The target is an ACT domain-containing protein from Dyella, and the sequence here may be just one domain of it. The site lies mainly on two of its helices, with a little of an adjoining loop, and the binder is an 84-residue minibinder.

Target sequence: MPMIRMRISGDHDKLDTLINAIRGIDGIEHVEDVDEESMDEMRDDSSSSELVDDNQGDVVRVEIEAPQKKVELVRNVALLASRELDIAVEFVDEF

Starting binder: SEEERRVVLARYEAIVNRKGNTYHIVIEIYEEENGSPVLVVTIRRDGTTEIEPYHLDLKGMDEEDLALLAATLLRILKRALLSQ

Co-folded model of the target and the binder:
């Protein structure tokens, strides 16, 4: 079963909207999302002094298991969401 | 009816009321001359076009998937309008 992988970035609530919309599509088997910035670079040193919070530029990895015939559907949903939600979507072969 | 160049395959619409404005979302799917479906989205606020229509070529999608696409997009747009 094909795996669709995309890296999405933008406002947290808008990313969540896209992910939940994809989960709601009949025929989509599995959707997983992982915050790409879950790794911290020594929190007690520099991470809290200059970094912005989680509300402005989340980057999330999304993996979608879908039948081959649903791949275009998922891609079109993501591309439309990119335009309407002002989020960045990049399809990748692997992370 | 007799002079339309494009065949309308489906039309989906929703009305959203937010902060005193009425938004009318219309998603139409047309069949172009080559048989390929095209999706057009229009959003009007209080009768005036808020977002210019835009087109997506949906080559390779069957009717079930087109319906799912339109339904999903409609939900995304409704959420976006309600959260502004």
């Amino acid at each position: 079963m094909p795996m669709i992988r995309m890296r999405i970035s933008g406002d947290h609530d808008k990313l969540d909207t896209l992910i939940n919309a994809i989960r709601g599509i009949d025929g989509i088997e599995h959707v997983e999302d992982v915050d790409e910035e879950s790794m911290d670079e020594m929190r007690d040193d520099s991470s809290s002094s200059e970094l912005v919070d989680d509300n402005q530029g989340d980057v999330v990895r999304v993996e979608i298991e879908a039948p081959q015939k649903k791949v275009e559907l998922v891609r079109n949903v993501a591309l439309l969401a990119s335009r309407e939600l002002d989020i960045a979507v990049e399809f990748v072969d692997e992370f | 009816s007799e002079e339309e160049r494009r065949v309308v395959l489906a039309r989906y619409e929703a009305i959203v009321n937010r902060k005193g404005n009425t938004y009318h979302i219309v998603i139409e799917i047309y069949e172009e001359e080559n048989g390929s479906p095209v999706l057009v989205v229009t959003i009007r606020r209080d009768g005036t076009t808020e977002i210019e229509p835009y087109h997506l070529d949906l080559k390779g999608m069957d009717e079930e998937d087109l319906a799912l696409l339109a339904a999903t997009l409609l939900r995304i747009l409704k959420r976006a309008l309600l959260s502004q």

Nothing here has been tested at the bench: both the structures and the effects on binding are computed.

In the starting complex, the binder's helix lays L68, L69, T72, L73 and I76 across a hydrophobic patch made of target A21, I25, L73, V77, L80 and L85. A binder loop adds L56, L58 and M61. There are polar contacts at either end, where binder D65 forms a salt bridge with target K70 and binder Y54 hydrogen-bonds to target E84. Each mutant is built on, and compared with, the best design so far, which I'll call the template.

The first mutant combines H55D and K59R, and the predicted consequence for complex formation is a gain. Both positions are in the binder loop, and neither holds a steady contact with the target before or after. The only new feature is that binder E52 sits close to target E84, a pairing of like charges that would hardly be expected to help. The contacts therefore don't explain the gain, and neither swap can be credited alone. Both go into the template.

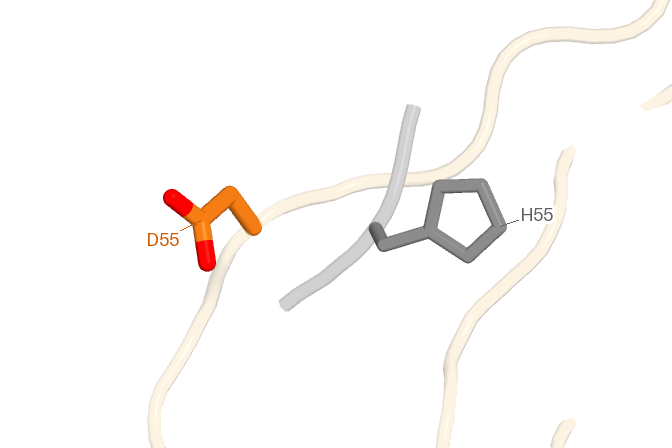
The H55D swap, with the old side chain in gray and the new one in orange; target residues are blue in these close-ups, but none is near enough to appear here. These views use one predicted model apiece and draw its polar contacts as dashes; some don't hold up in repeat predictions, and the text doesn't count them.

For the A80I mutant, predicted affinity stays about level with the template. The alanine, on the binder helix, only grazes target L85, whereas isoleucine reaches far enough to rest against both target E84 and L85. A backbone hydrogen bond also appears between binder P53 and target R83. There seems to be room for a branched hydrophobic side chain here, but filling it brings no clear benefit, and the template keeps its alanine.

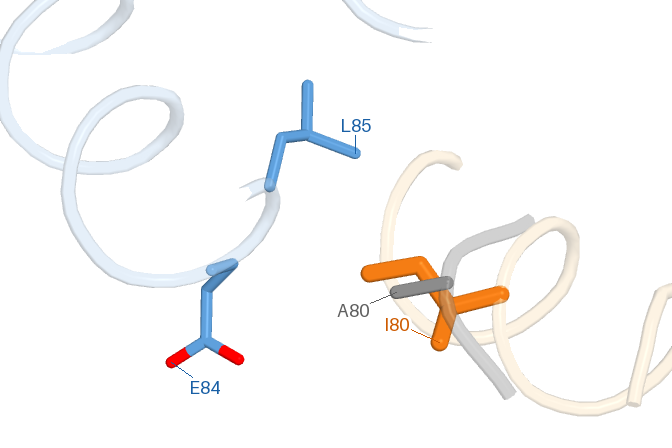
The A80I swap beside target E84 and L85.

Modelled with the target, the D57E/D65A mutant looks like a far weaker binder. In the template, loop residue D57 lightly brushes target E72 and N76, and D65 pairs with target K70. The mutant cannot be placed reliably on the target, so there are no new contacts to read. Stripping the polar group from position 65 is a plausible cause, though the longer acid at 57 could also contribute. Neither swap is kept.

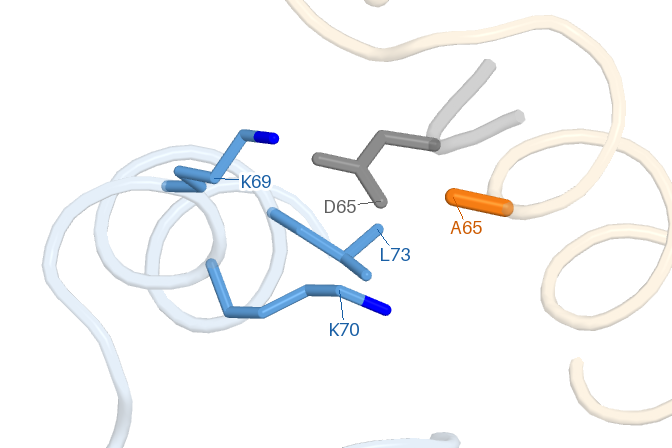
The D65A swap with target K69, K70 and L73.

The model suggests that M61F together with A80Y severely hinders recognition of the target. Beforehand, binder M61 lies against target L73, and binder A80 just reaches target L85. Afterwards, no trustworthy bound arrangement emerges. Both swaps put a rigid aromatic ring where a flexible or small side chain was, so crowding is a reasonable guess, but I can't assign it to either position. The template stays as it is.

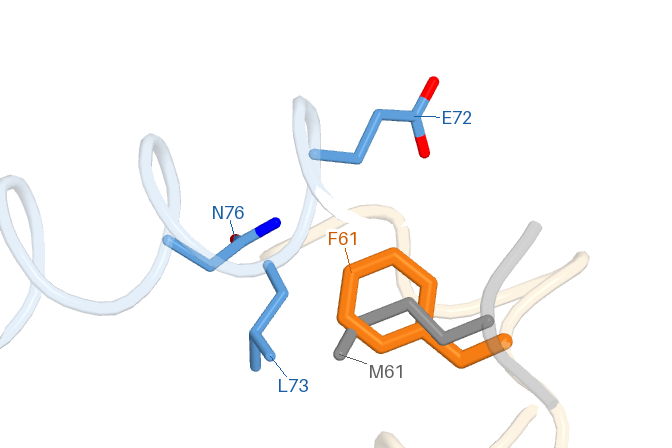
The M61F swap near target E72, L73 and N76.

E52Y plus P53L is likely neutral for binding, according to the prediction. These neighbours sit on the binder's fourth strand. Tyrosine removes the negative charge near target E84 but makes no lasting contact of its own, and position 53 has none as either proline or leucine. Relieving that apparent repulsion is not enough to help, at least in this pair, and neither swap is carried forward.

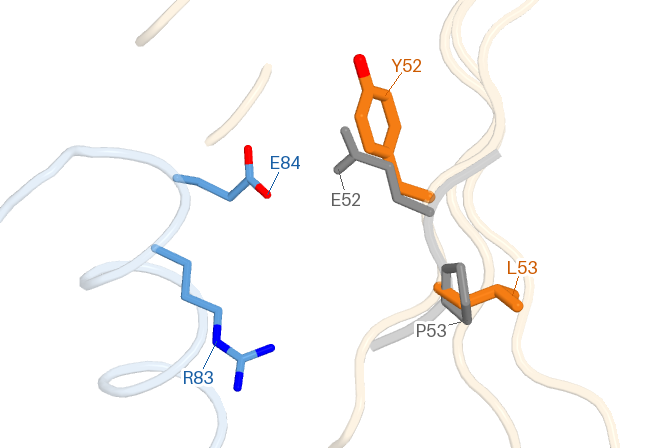
The E52Y and P53L swaps with target R83 and E84.

With L73K and R79P, both in the binder helix, the computed result for complex formation is a loss. The lysine keeps the leucine's contact with target L80 and adds packing and a salt bridge with target E84. The proline gives up the arginine's contact with target T17. Around them, binder Y54 and L77 stop packing against target E84, and binder I76 shifts from target A21 to E84.

Proline lacks the backbone NH that a helix uses for hydrogen bonding, and lysine brings a charge to a hydrophobic patch, so either could be unsettling the packing. The new salt bridge does not make up the difference, and both swaps are dropped.

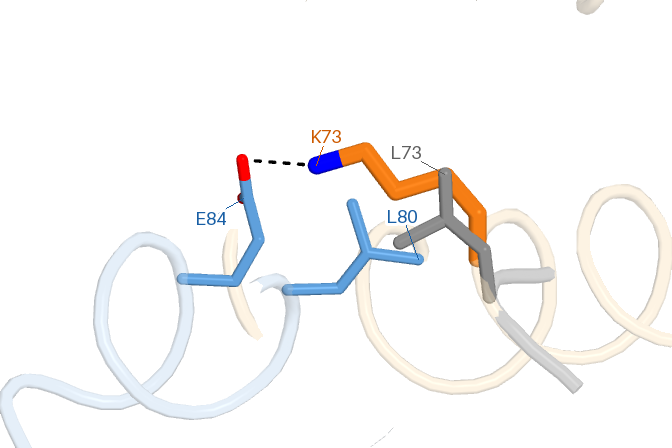
The L73K swap facing target L80 and E84.

For L39F, predicted affinity falls far below the template's. This leucine, on the binder's third strand, makes only glancing contact with target L80. Phenylalanine packs against that residue more fully, and a salt bridge appears between binder D62 and target K69. Those contacts alone don't account for the loss. Perhaps the ring is too bulky to fit among the binder's own side chains, but whatever the cause, this single swap is responsible, and the leucine stays.

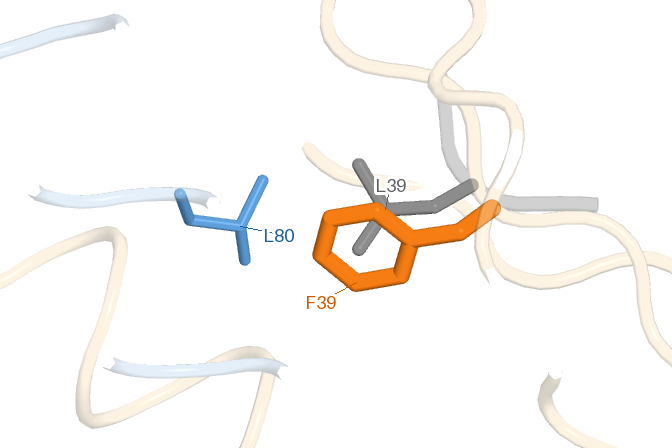
The L39F swap next to target L80.

The mutant carrying Y54N, D57K, M61S and L69Y comes out of modelling as a much weaker binder, with no dependable placement on the target. In the template, Y54 lies against target L80, R83 and E84 and hydrogen-bonds to the last of these. Binder D57 skims target E72 and N76, M61 covers target L73, and L69 nestles among target L73, N76, V77 and L80.

Two substantial packing residues thus become small and polar, a loop charge reverses, and a central leucine becomes a larger ring. Any of these could hurt, and all four are discarded.

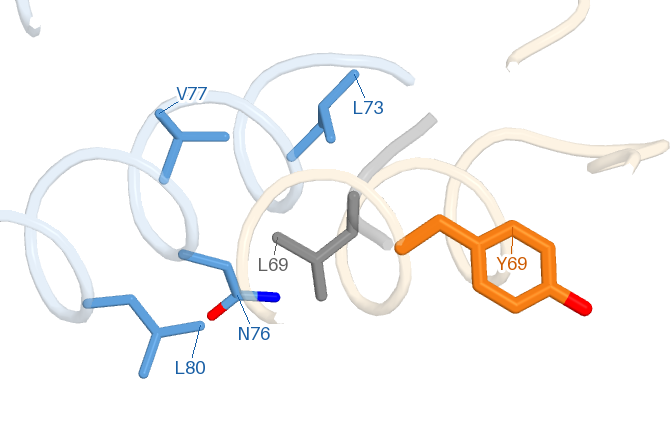
The L69Y swap among target L73, N76, V77 and L80.

The model suggests that T48K makes little difference to recognition of the target. The position is on the binder's fourth strand, and neither threonine nor lysine engages the target consistently. That fits an added charge with no partner within reach, and the template keeps T48.

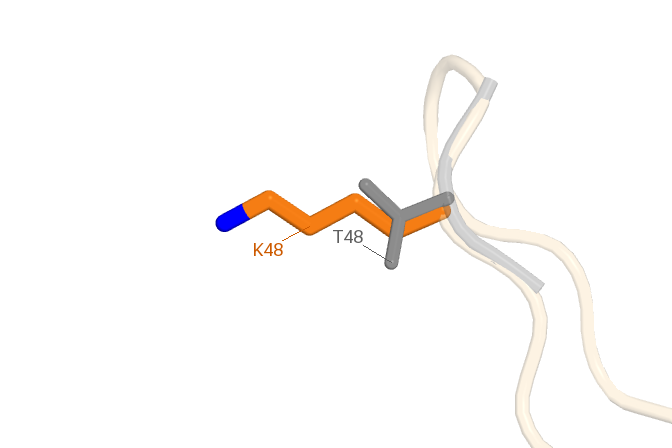
The T48K swap, with the old binder laid onto the new pose and no target residue close enough to draw.

L39N with D65L is predicted to be detrimental to binding. Asparagine at binder position 39 loses the light touch on target L80. Leucine at 65 still leans on target K70 but cannot form the salt bridge. Each swap arguably mismatches its surroundings, putting a polar group near a target leucine and a greasy one beside a target lysine. Their shares of the loss can't be separated, and neither is kept.

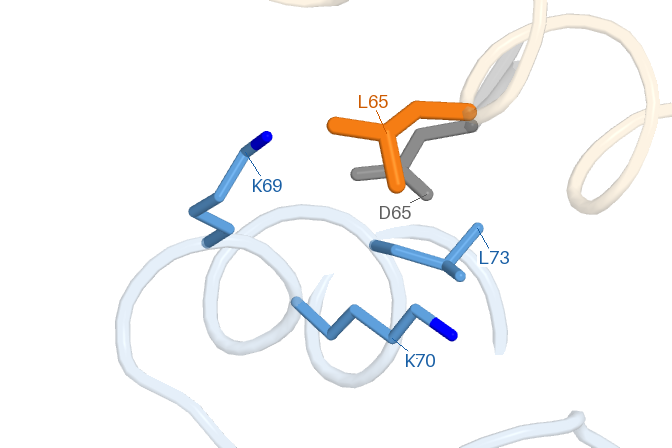
The D65L swap alongside target K69, K70 and L73.

Pairing L69V with A80I gives a predicted loss in complex formation. Binder L69 touches target L73, N76, V77 and L80, while the shorter valine reaches only target L73. Binder I80 again meets target E84 and L85, and binder L58 picks up target N76.

Since A80I alone is about neutral on this same template, L69V is the likely culprit. Valine appears too short to span this part of the target helix, and its beta-branched shape is also less suited to the binder's helix. The template is unchanged.

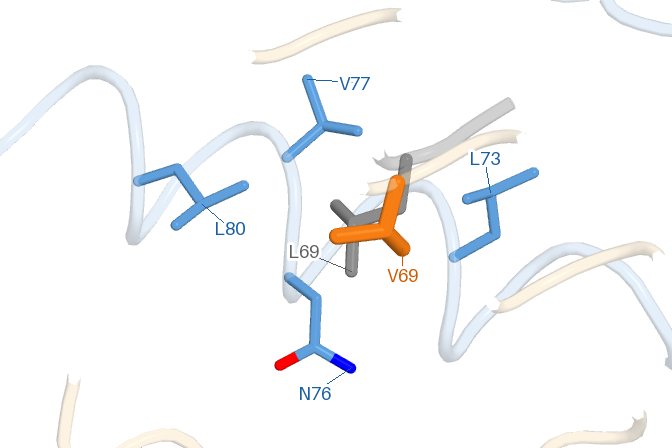
The L69V swap with target L73, N76, V77 and L80.

For L82E, computed affinity holds roughly level. Although the position is on the binder helix that meets the target, neither leucine nor glutamate makes a persistent contact there. A sharp change in chemistry seems to be tolerated off the binding face. The swap is not adopted.

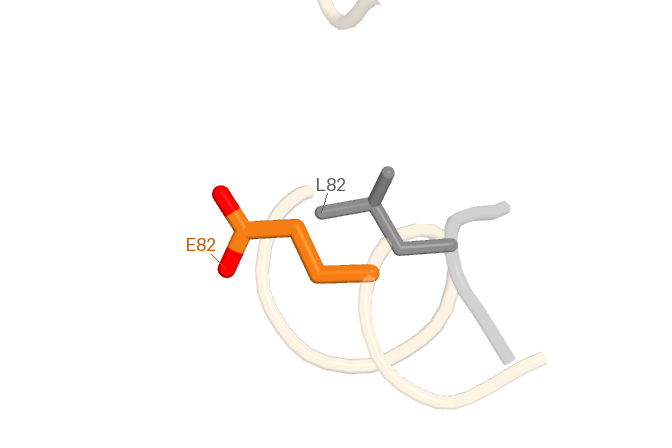
The L82E swap, with no target residue near enough to be shown.

Modelled in complex, the mutant with E52R, T72A, L73M and A80I appears to be a stronger binder. Arginine at 52 turns the like-charge pairing with target E84 into a salt bridge. Alanine at 72 keeps contact with target V77 but lets go of target A21. Methionine at 73 retains target L80 and extends to E84, and isoleucine at 80 settles against target E84 and L85.

Elsewhere, binder R75 now hydrogen-bonds to the backbone of target A21 and lies against target G24, and binder P53 gains a backbone hydrogen bond to target R83. The charge reversal is an attractive explanation, since it supplies an attraction that tyrosine at 52 does not. Still, only A80I has been tried alone, with no clear effect, so the credit belongs to the set. All four swaps enter the template.

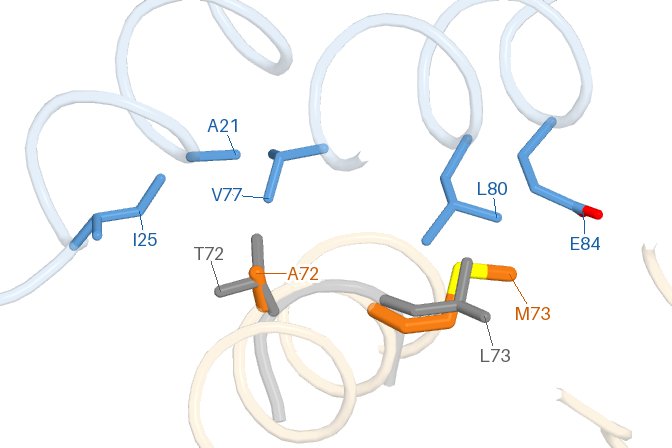
The T72A and L73M swaps with target A21, I25, V77, L80 and E84.

The model suggests that R52A, Y54F, L56Y and L77M together hinder recognition of the target. Alanine removes the salt bridge to target E84. Phenylalanine, lacking the tyrosine hydroxyl, loses the hydrogen bond to that same glutamate, and it still touches target E84 but no longer L80 or R83. Binder P53 also loses its bond to target R83, and binder M73 its contact with target E84.

There is new packing in return. Binder Y56 adds target R83 to the leucine's contacts with target L79 and L80, and M77 sits more firmly on target E84. Binder M61 and I76 reach target N76 and T17, respectively. My reading is that this extra packing doesn't replace the polar bonds around target E84. None of the swaps is retained.

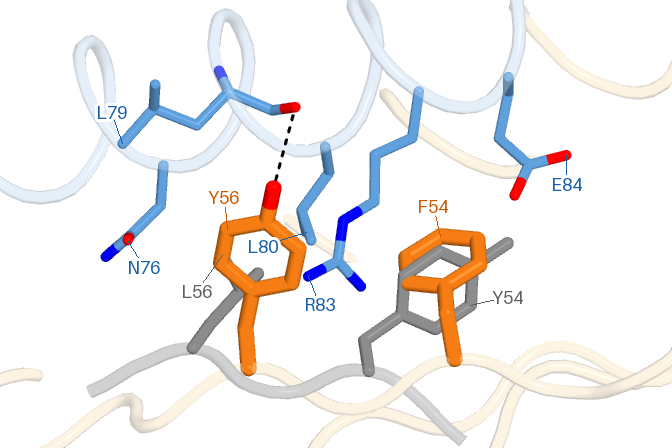
The L56Y and Y54F swaps with target N76, L79, L80, R83 and E84.

The combination of E64R, L69M, R79Y and I80L is expected to be strongly detrimental to binding. Binder E64 only brushes target K70, while arginine there forms a salt bridge with target D26 but also brings a positive charge close to that lysine. Binder M69 and L80 touch the same target residues as their predecessors, and Y79 keeps target T17 while adding target K14 and L85. Binder D57 gains a backbone hydrogen bond to target N76, and R75 comes away from target G24.

Repulsion near target K70 or a poorer fit at binder position 69 might contribute, but the contacts don't readily explain so large a drop. The template stands.

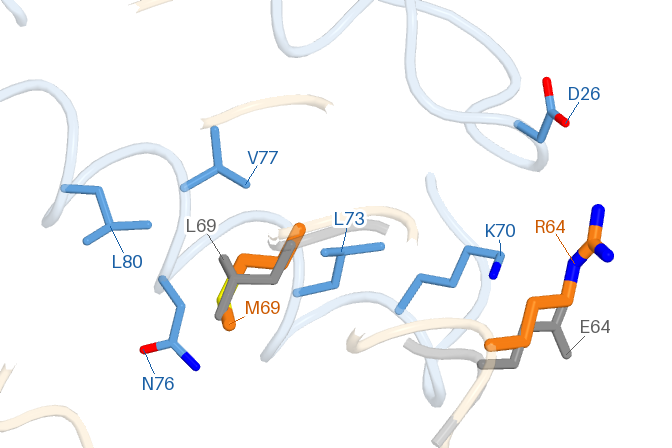
The L69M and E64R swaps with target D26, K70, L73, N76, V77 and L80.

For Y12S with D65N, the predicted effect on complex formation is a gain. Position 12, on the binder's first strand, has no stable contact with the target in either form. At 65, asparagine stays against target L73 and trades the salt bridge with target K70 for a hydrogen bond to the backbone of target K69.

So the salt bridge is apparently dispensable. Alanine and leucine at 65 both occur in losing mutants, which suggests that the useful property is the ability to make a polar bond. An indirect contribution from Y12S can't be excluded, and both swaps join the template.

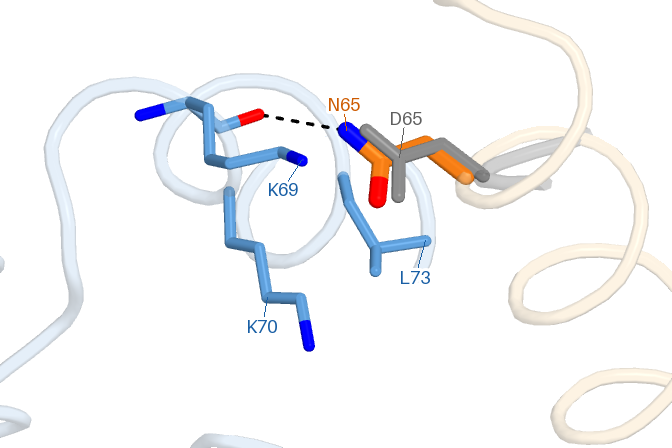
The D65N swap beside target K69, K70 and L73.

For V41I, predicted affinity rises relative to the template. Valine, on the binder's third strand, has no regular contact with the target, while isoleucine, one carbon larger, reaches target E84. Binder I76 loses a contact with target A81, yet the balance is favorable. This single swap earns the credit, probably by filling a small gap while preserving the beta-branched shape that suits a strand. It is kept.

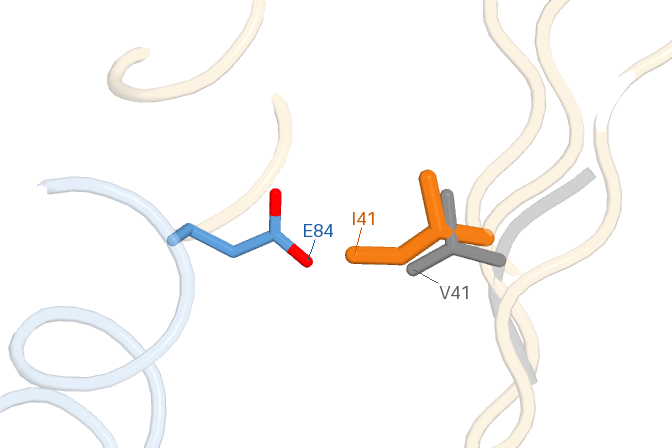
The V41I swap next to target E84.

That mutant is the best design overall, and it is predicted to bind far better than the starting one, with a confidently modelled interface. It carries Y12S, V41I, E52R, H55D, K59R, D65N, T72A, L73M and A80I.

Final binder: SEEERRVVLARSEAIVNRKGNTYHIVIEIYEEENGSPVLVITIRRDGTTEIRPYDLDLRGMDEENLALLAAAMLRILKRILLSQ

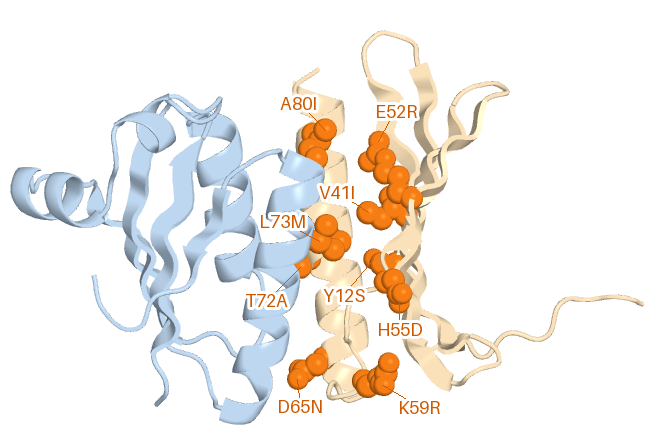
The whole final complex, with the target in pale blue, the binder in pale orange and the side chains that differ from the start as orange spheres.

For this target, the predictions favor a hydrophobic centre of closely fitted, mostly aliphatic side chains. Binder L69 spans target L73, N76, V77 and L80, and every mutant that replaces it does worse, though always alongside other swaps. Around it, binder M61 and L68 cover target L73, while L39, L56 and M73 cover target L80. A small residue suffices at binder position 72, and I76 and I80 extend the packing to target L85.

Toward the edges, the favored designs match the target's polar groups. Target E84 gets a salt bridge from binder R52, a hydrogen bond from Y54 and packing from I41, M73, L77 and I80. At the other end, binder position 65 does best with a small polar side chain, asparagine in the final design. Binder R75 and R79 reach the other target helix, at A21 and T17.

The predictions argue most directly against phenylalanine at binder position 39 and valine at 69. With less certainty, because the swaps come in groups, they also disfavor a nonpolar residue at 65, proline or an added lysine on the binding face of the helix, aromatic rings at 61 and 80 together, and removal of the polar partners of target E84. Several mutants add contacts and still lose predicted affinity, so judge a new contact by how well the side chain fits and by what it displaces.